The target is an Ndc10 domain-containing protein from Armillaria, possibly just one domain of it: MLMTTEQFAWLLTVQGEYAAAKITNSVDDVFPRIVARWFARFPIEEEDNDDFFEGQPGLVDQMKRLMVEKIRGTLEAASRT

The starting design is an 88-residue minibinder: MSLKNMSDEELKAKIAKFPKNNVDKEIVLKVLRILLEKYGEKIKEKGLSDAYIGKAIAKVKRKNPGYKEKVSDEVIDKIIDIVRKELA

In silico complex, binder last:
């Protein structure tokens, strides 16, 4: 799954928050808030064409899960250095 | 459920007593309406998720371009807190 330059730049702005959460063992609280902010900025393209996805909402849920894991992996990779 | 049947004025009155968090109450109202209207059945089945809150905020921003400057990351966190409190 590819991220745009804007998406990657945004993740860099929250990287410090994520890294601090790992140190304080608060990732379970902080990461879901990062996810909410992500989808507020970069929503998955489904909404105004609900009829397009109405037959199988599982596809949208799968895309959300893949994006969440991509976000997590990106933040984890950035924090390993 | 009862939030879906409340008027906008009743919802505004309900959320007016939140601590001052510098969030426009009208924005919170629109987010709550979208959550209940578009995602209410999924929220009943699977519970409220931050992804749904984020998507509702994005829809409010898209339909109301004047809010883009008012909906910063700090404001989004405050909206999430309010919405969790009201729908939990």
């Amino acid at each position: 799954m590819l991220m745009t330059t804007e998406q990657f730049a945004w993740l860099l702005t929250v990287q410090g928050e994520y890294a601090a959460a790992k140190i304080t063992n608060s990732v379970d609280d902080v990461f879901p808030r990062i996810v909410a902010r992500w989808f507020a900025r970069f929503p998955i393209e489904e909404e105004d064409n609900d009829d397009f996805f109405e037959g199988q909402p599982g596809l949208v849920d799968q895309m959300k899960r893949l994006m969440v894991e991509k976000i997590r992996g990106t933040l984890e990779a950035a924090s390993r250095t | 459920m009862s939030l879906k049947n409340m008027s906008d004025e009743e919802l505004k009155a309900k959320i007016a007593k939140f601590p001052k968090n510098n969030v426009d109450k009208e924005i919170v109202l629109k987010v709550l309406r979208i959550l209940l209207e578009k995602y209410g059945e999924k929220i009943k089945e699977k519970g409220l998720s931050d992804a749904y809150i984020g998507k509702a905020i994005a829809k409010v921003k898209r339909k109301n371009p004047g809010y883009k400057e008012k909906v910063s990351d700090e404001v989004i966190d405050k909206i999430i807190d309010i919405v969790r409190k009201e729908l939990a």

The site is a helical surface on the target, running from Pro32 to Arg41, plus the acidic loop from Pro43 to Asp48 and nearby Asp61 and Lys64. The binder's helix 3 lies across Ala36, Phe39 and Ala40, while aspartates on its helix 5 pair with the target's Arg33, Arg37 and Arg41. All structures and binding effects here are model predictions, so experiments might show something different.

Carrying D50E+G54A+D73E+D81E, the complex is predicted to be less stable than with the parent sequence, the best design so far. It has no reliable binding pose. Three binder aspartates lengthen, and Gly54 gains a methyl group where its backbone hydrogen-bonds to the target's Ala40. Crowding is plausible, but no single substitution can be blamed.

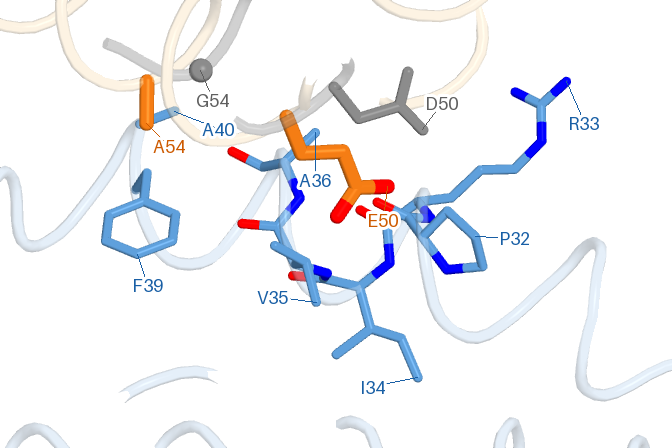
D50E and G54A overlaid on the parent's pose near target Pro32, Ala36 and Ala40, with old side chains gray, new ones orange and target residues blue. In every panel, a dashed line is a polar contact in that particular model; the text goes by what most predictions agree on, which may be fewer bonds.

For D50K, the model predicts impaired binding. Asp50 rests against the target's Pro32 and Ala36, and with lysine the model cannot place the binder confidently. A long, positive side chain may fit poorly so near the target's Arg33.

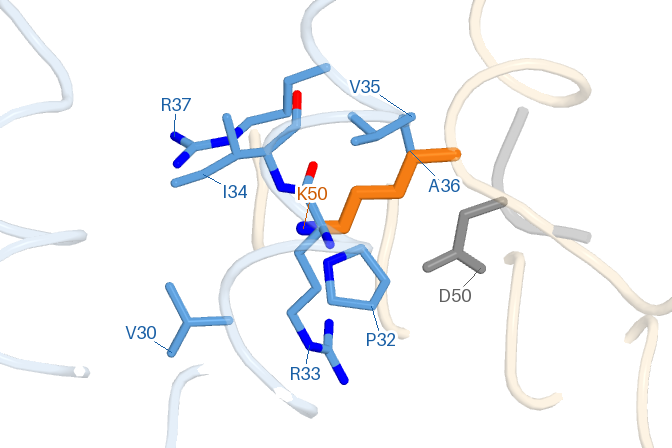
D50K overlaid on the parent's pose, with target Pro32, Arg33 and Ala36.

The K42Y+D81F mutant is expected to associate less readily than the parent sequence, again without a dependable pose. Lys42 only grazes the target's Asp61, but Asp81 forms a salt bridge with Arg33 that phenylalanine cannot make. Either new ring could be responsible.

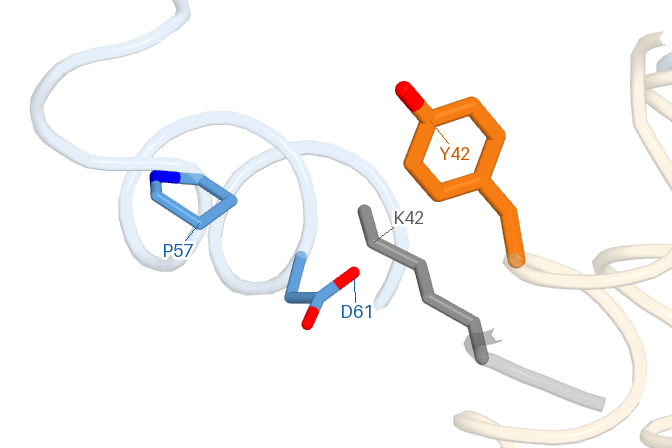
K42Y overlaid on the parent's pose, beside target Pro57 and Asp61.

By the model's reckoning, K55E is a far stronger binder, and it becomes the parent sequence. Lys55 pairs with the target's Glu46 but sits near the similarly charged Lys64. Glutamate nestles against Phe39, Pro43 and Lys64 and hydrogen-bonds to the backbone of Ile44 and Glu45. The binder's Lys38 and Tyr39 also gain polar contacts, though its Asp73 loses a hydrogen bond to target Trp10. Gripping the loop backbone and relieving repulsion probably outweigh the new proximity to Glu45's negative charge.

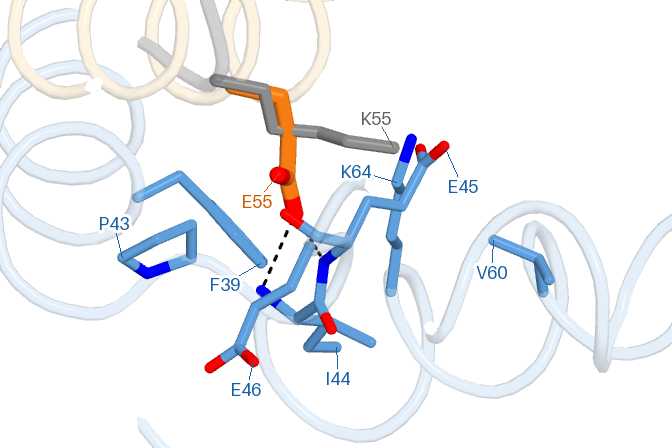
K55E with target Phe39, Pro43, Ile44, Glu45 and Lys64.

Against the parent sequence, A51T is predicted to be about equivalent and is not kept. Threonine still touches the target's Phe39 and also reaches Lys64, but the binder's Tyr39 loses its hydrogen bond to that lysine, which may offset any gain.

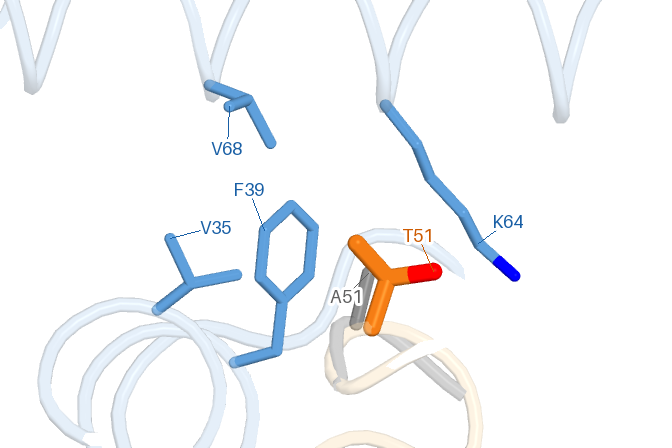
A51T beside target Phe39 and Lys64.

With L36I+S72T+I80L+R84K, the modelled complex appears more stable, making this the new parent sequence. Leu80 adds the target's Pro32 to isoleucine's contacts with Arg33 and Ala36. Lys84 gives up a salt bridge to Asp29 but escapes repulsion from Arg33. Binder positions 36 and 72 make no lasting target contact. Better packing is a reasonable guess, though the credit belongs to the set.

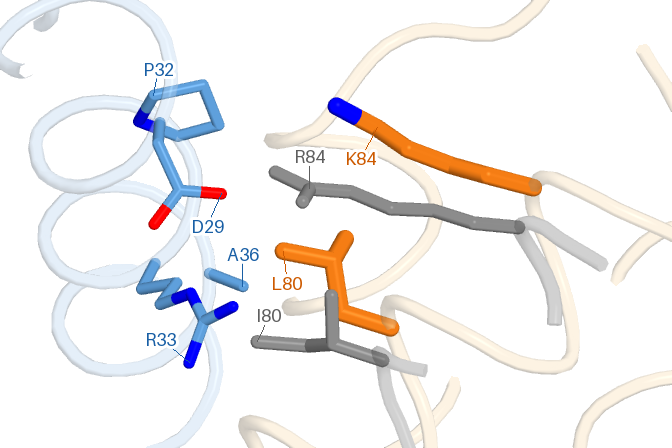
I80L and R84K with target Asp29, Pro32, Arg33 and Ala36.

The prediction for K42N+K46S+D50N+D73Y is severely impaired binding. The binder shifts, losing the salt bridges from its Lys42 and Lys46 to target Asp61 and from its Asp73 to Arg41. Position 50 also leaves Pro32 and Val35. Removing so many charged anchors together probably explains the movement.

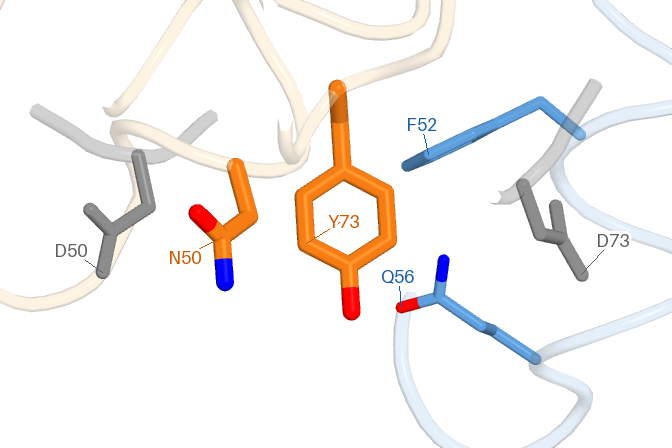
D73Y and D50N near target Phe52 and Gln56, with the old binder overlaid on the new pose.

The D50S+E55P mutant is predicted to associate much less readily than the parent sequence. Ser50 finds a hydrogen bond to the backbone of target Pro32, but Pro55 keeps only the Phe39 contact and lets go of the loop. Proline cannot reproduce glutamate's hydrogen bonds and tends to distort helices, although Ser50 may share the blame.

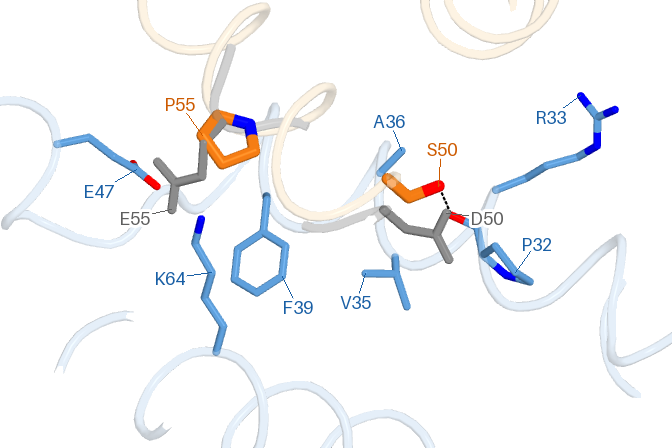
E55P and D50S with target Pro32, Ala36, Phe39 and Lys64.

The model rates Y52G+G54K+I76V+D81T a far weaker binder and finds no convincing pose. The substitutions remove Tyr52's hydrogen bond to target Asp61 and Asp81's salt bridge to Arg33, and shorten Ile76 against Ala36 and Arg37. Lysine at 54 also adds bulk where the helices probably leave little room.

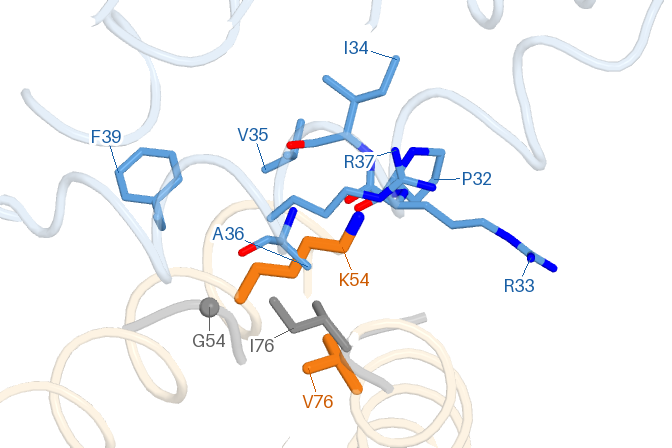
I76V and G54K overlaid on the parent's pose, near target Ala36, Arg37 and Phe39.

Next to the parent sequence, A58S+K59L+R62A+D77W is computed to be much weaker, with no trustworthy pose. Ala58 turns polar against the target's Ala40 and Pro43, two positive charges facing the acidic loop disappear, and tryptophan replaces the aspartate paired with Arg37. Any of these could hurt.

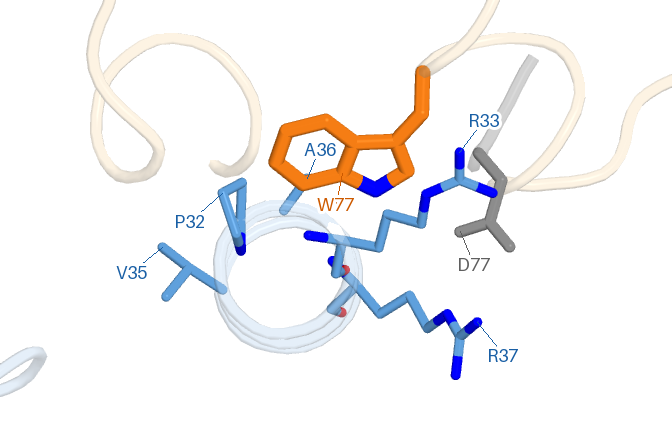
D77W overlaid on the parent's pose, near target Arg33, Ala36 and Arg37.

Carrying E55W, the complex is predicted to be about as stable, so glutamate stays. Tryptophan keeps the target's Pro43 and Lys64 contacts and the hydrogen bond to Ile44's backbone, and adds one to Glu47. Negative charge therefore seems optional here if the side chain still engages the loop.

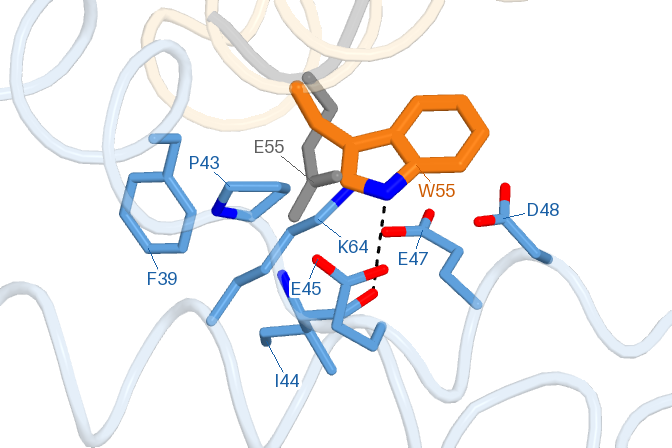
E55W with target Pro43, Ile44, Glu47 and Lys64.

For A58Q+D81G, predicted binding is essentially unaltered, and the parent sequence stands. Glutamine covers the target's Ala40 and Pro43 as alanine does. Gly81 drops the salt bridge to Arg33, while the binder's Glu55 gains one to Lys64. The Arg33 pairing looks dispensable, at least in this combination.

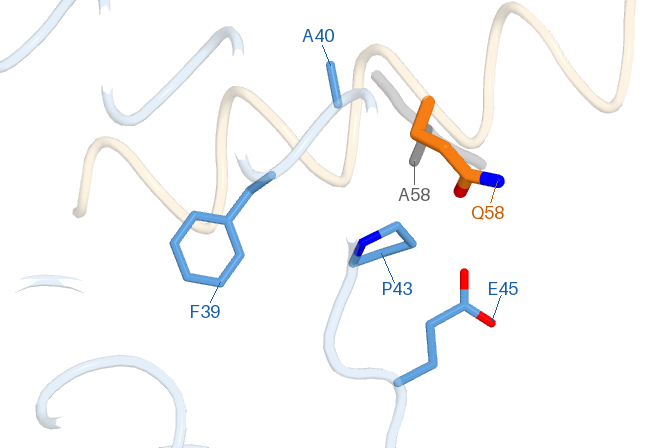
A58Q beside target Ala40 and Pro43.

The Y52E+K78V mutant is expected to associate more readily and takes over as the parent sequence. The direct contacts do not explain this: Glu52 trades a hydrogen bond to the target's Asp61 for an unfavorable charge pairing, and position 78 has no persistent target contact. Helix 3 may simply seat better, since Gly54 regains its backbone hydrogen bond to Ala40 and Glu55 forms a salt bridge with Lys64.

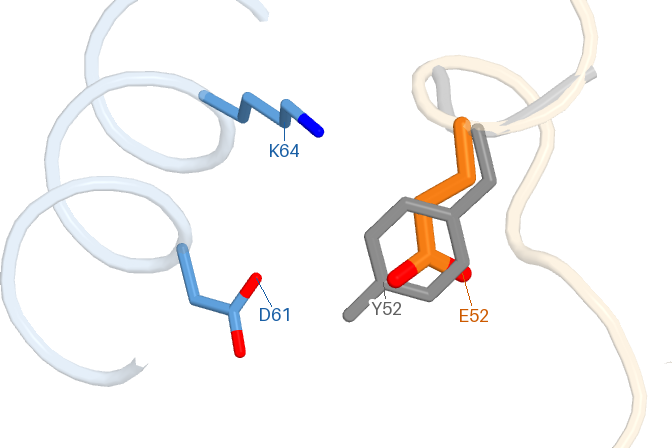
Y52E near target Asp61 and Lys64.

By the model's estimate, D50I is a far weaker binder than the parent sequence. Isoleucine keeps the target's Pro32 and Val35 and adds Ala36, yet binder Lys61 loses its hydrogen bond to Ala40's backbone and Lys63 its salt bridge to Asp48. Perhaps the branched side chain nudges helix 3 out of place. More hydrophobic contact is no guarantee of improvement.

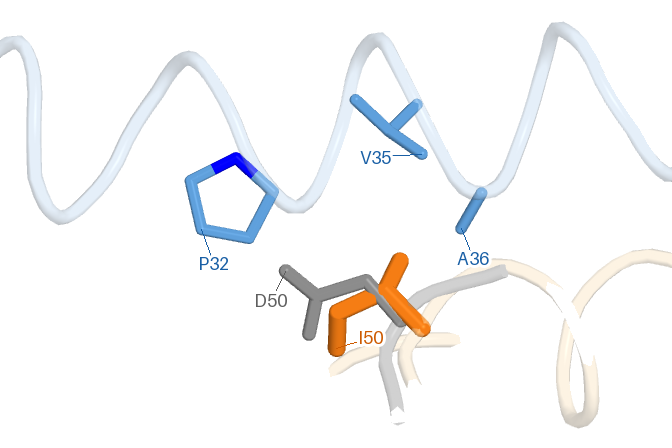
D50I against target Pro32, Val35 and Ala36.

Compared with the parent sequence, G54I+R62K is predicted to be far weaker, and its pose is uncertain. Isoleucine adds bulk at the close backbone approach to target Ala40, and lysine may not reproduce Arg62's hydrogen bond to the Glu46 backbone. Every mutant replacing Gly54 loses a reliable pose, which suggests crowding, though each carries other substitutions.

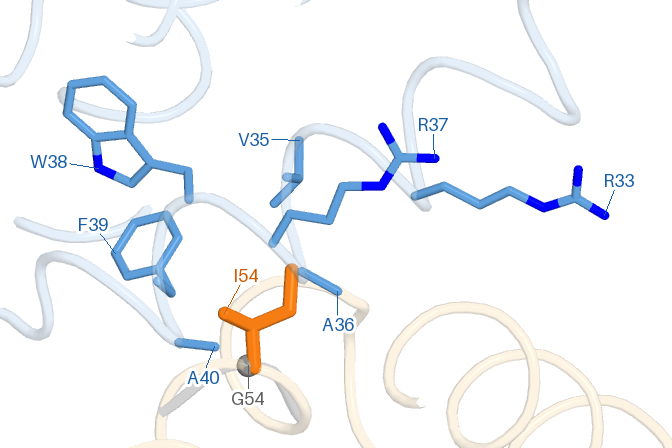
G54I overlaid on the parent's pose, near target Ala36, Phe39 and Ala40.

With A51D, the modelled complex appears about as stable and the substitution is not kept. Aspartate touches the target's Phe39 and Lys64 as alanine does, while binder Glu55 loses its salt bridge to Lys64. As with threonine, a small polar side chain seems tolerated without adding anything.

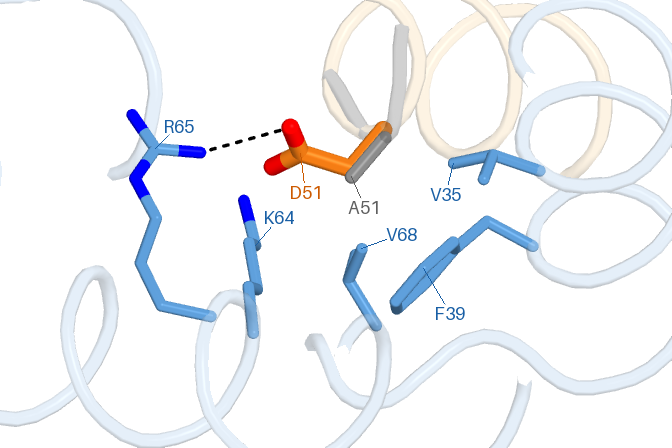
A51D beside target Phe39 and Lys64.

The best design overall, predicted to bind far better than the start and with a confidently modelled interface, carries L36I+Y52E+K55E+S72T+K78V+I80L+R84K: MSLKNMSDEELKAKIAKFPKNNVDKEIVLKVLRILIEKYGEKIKEKGLSDAEIGEAIAKVKRKNPGYKEKVTDEVIDVILDIVKKELA

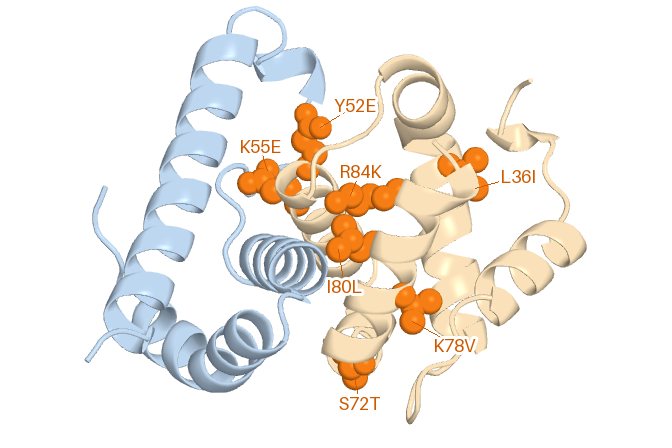
The whole final complex, with the target pale blue, the binder pale orange and side chains that differ from the start as orange spheres.

For this target, the predictions favor a binder whose helix 3 sits close against Phe39 and Ala40. The clearest gain comes at binder position 55, from a side chain that hydrogen-bonds to the target's loop backbone and lies comfortably beside Lys64: glutamate or tryptophan rather than lysine. They also favor keeping Asp50 and, less conclusively, Gly54, while position 51 accepts alanine, threonine or aspartate.

Around that core, the best model has binder Lys38, Lys59, Arg62 and Lys63 facing the target's acidic loop. On helix 5, Ile76 and Leu80 cover the patch around target Ala36, and Asp73 and Asp77 pair with Arg41 and Arg37, although none of these is tested alone. The predictions argue against lysine or isoleucine at binder position 50 and, from combined substitutions only, against bulk at 54, proline at 55 and stripping several charged contacts at once.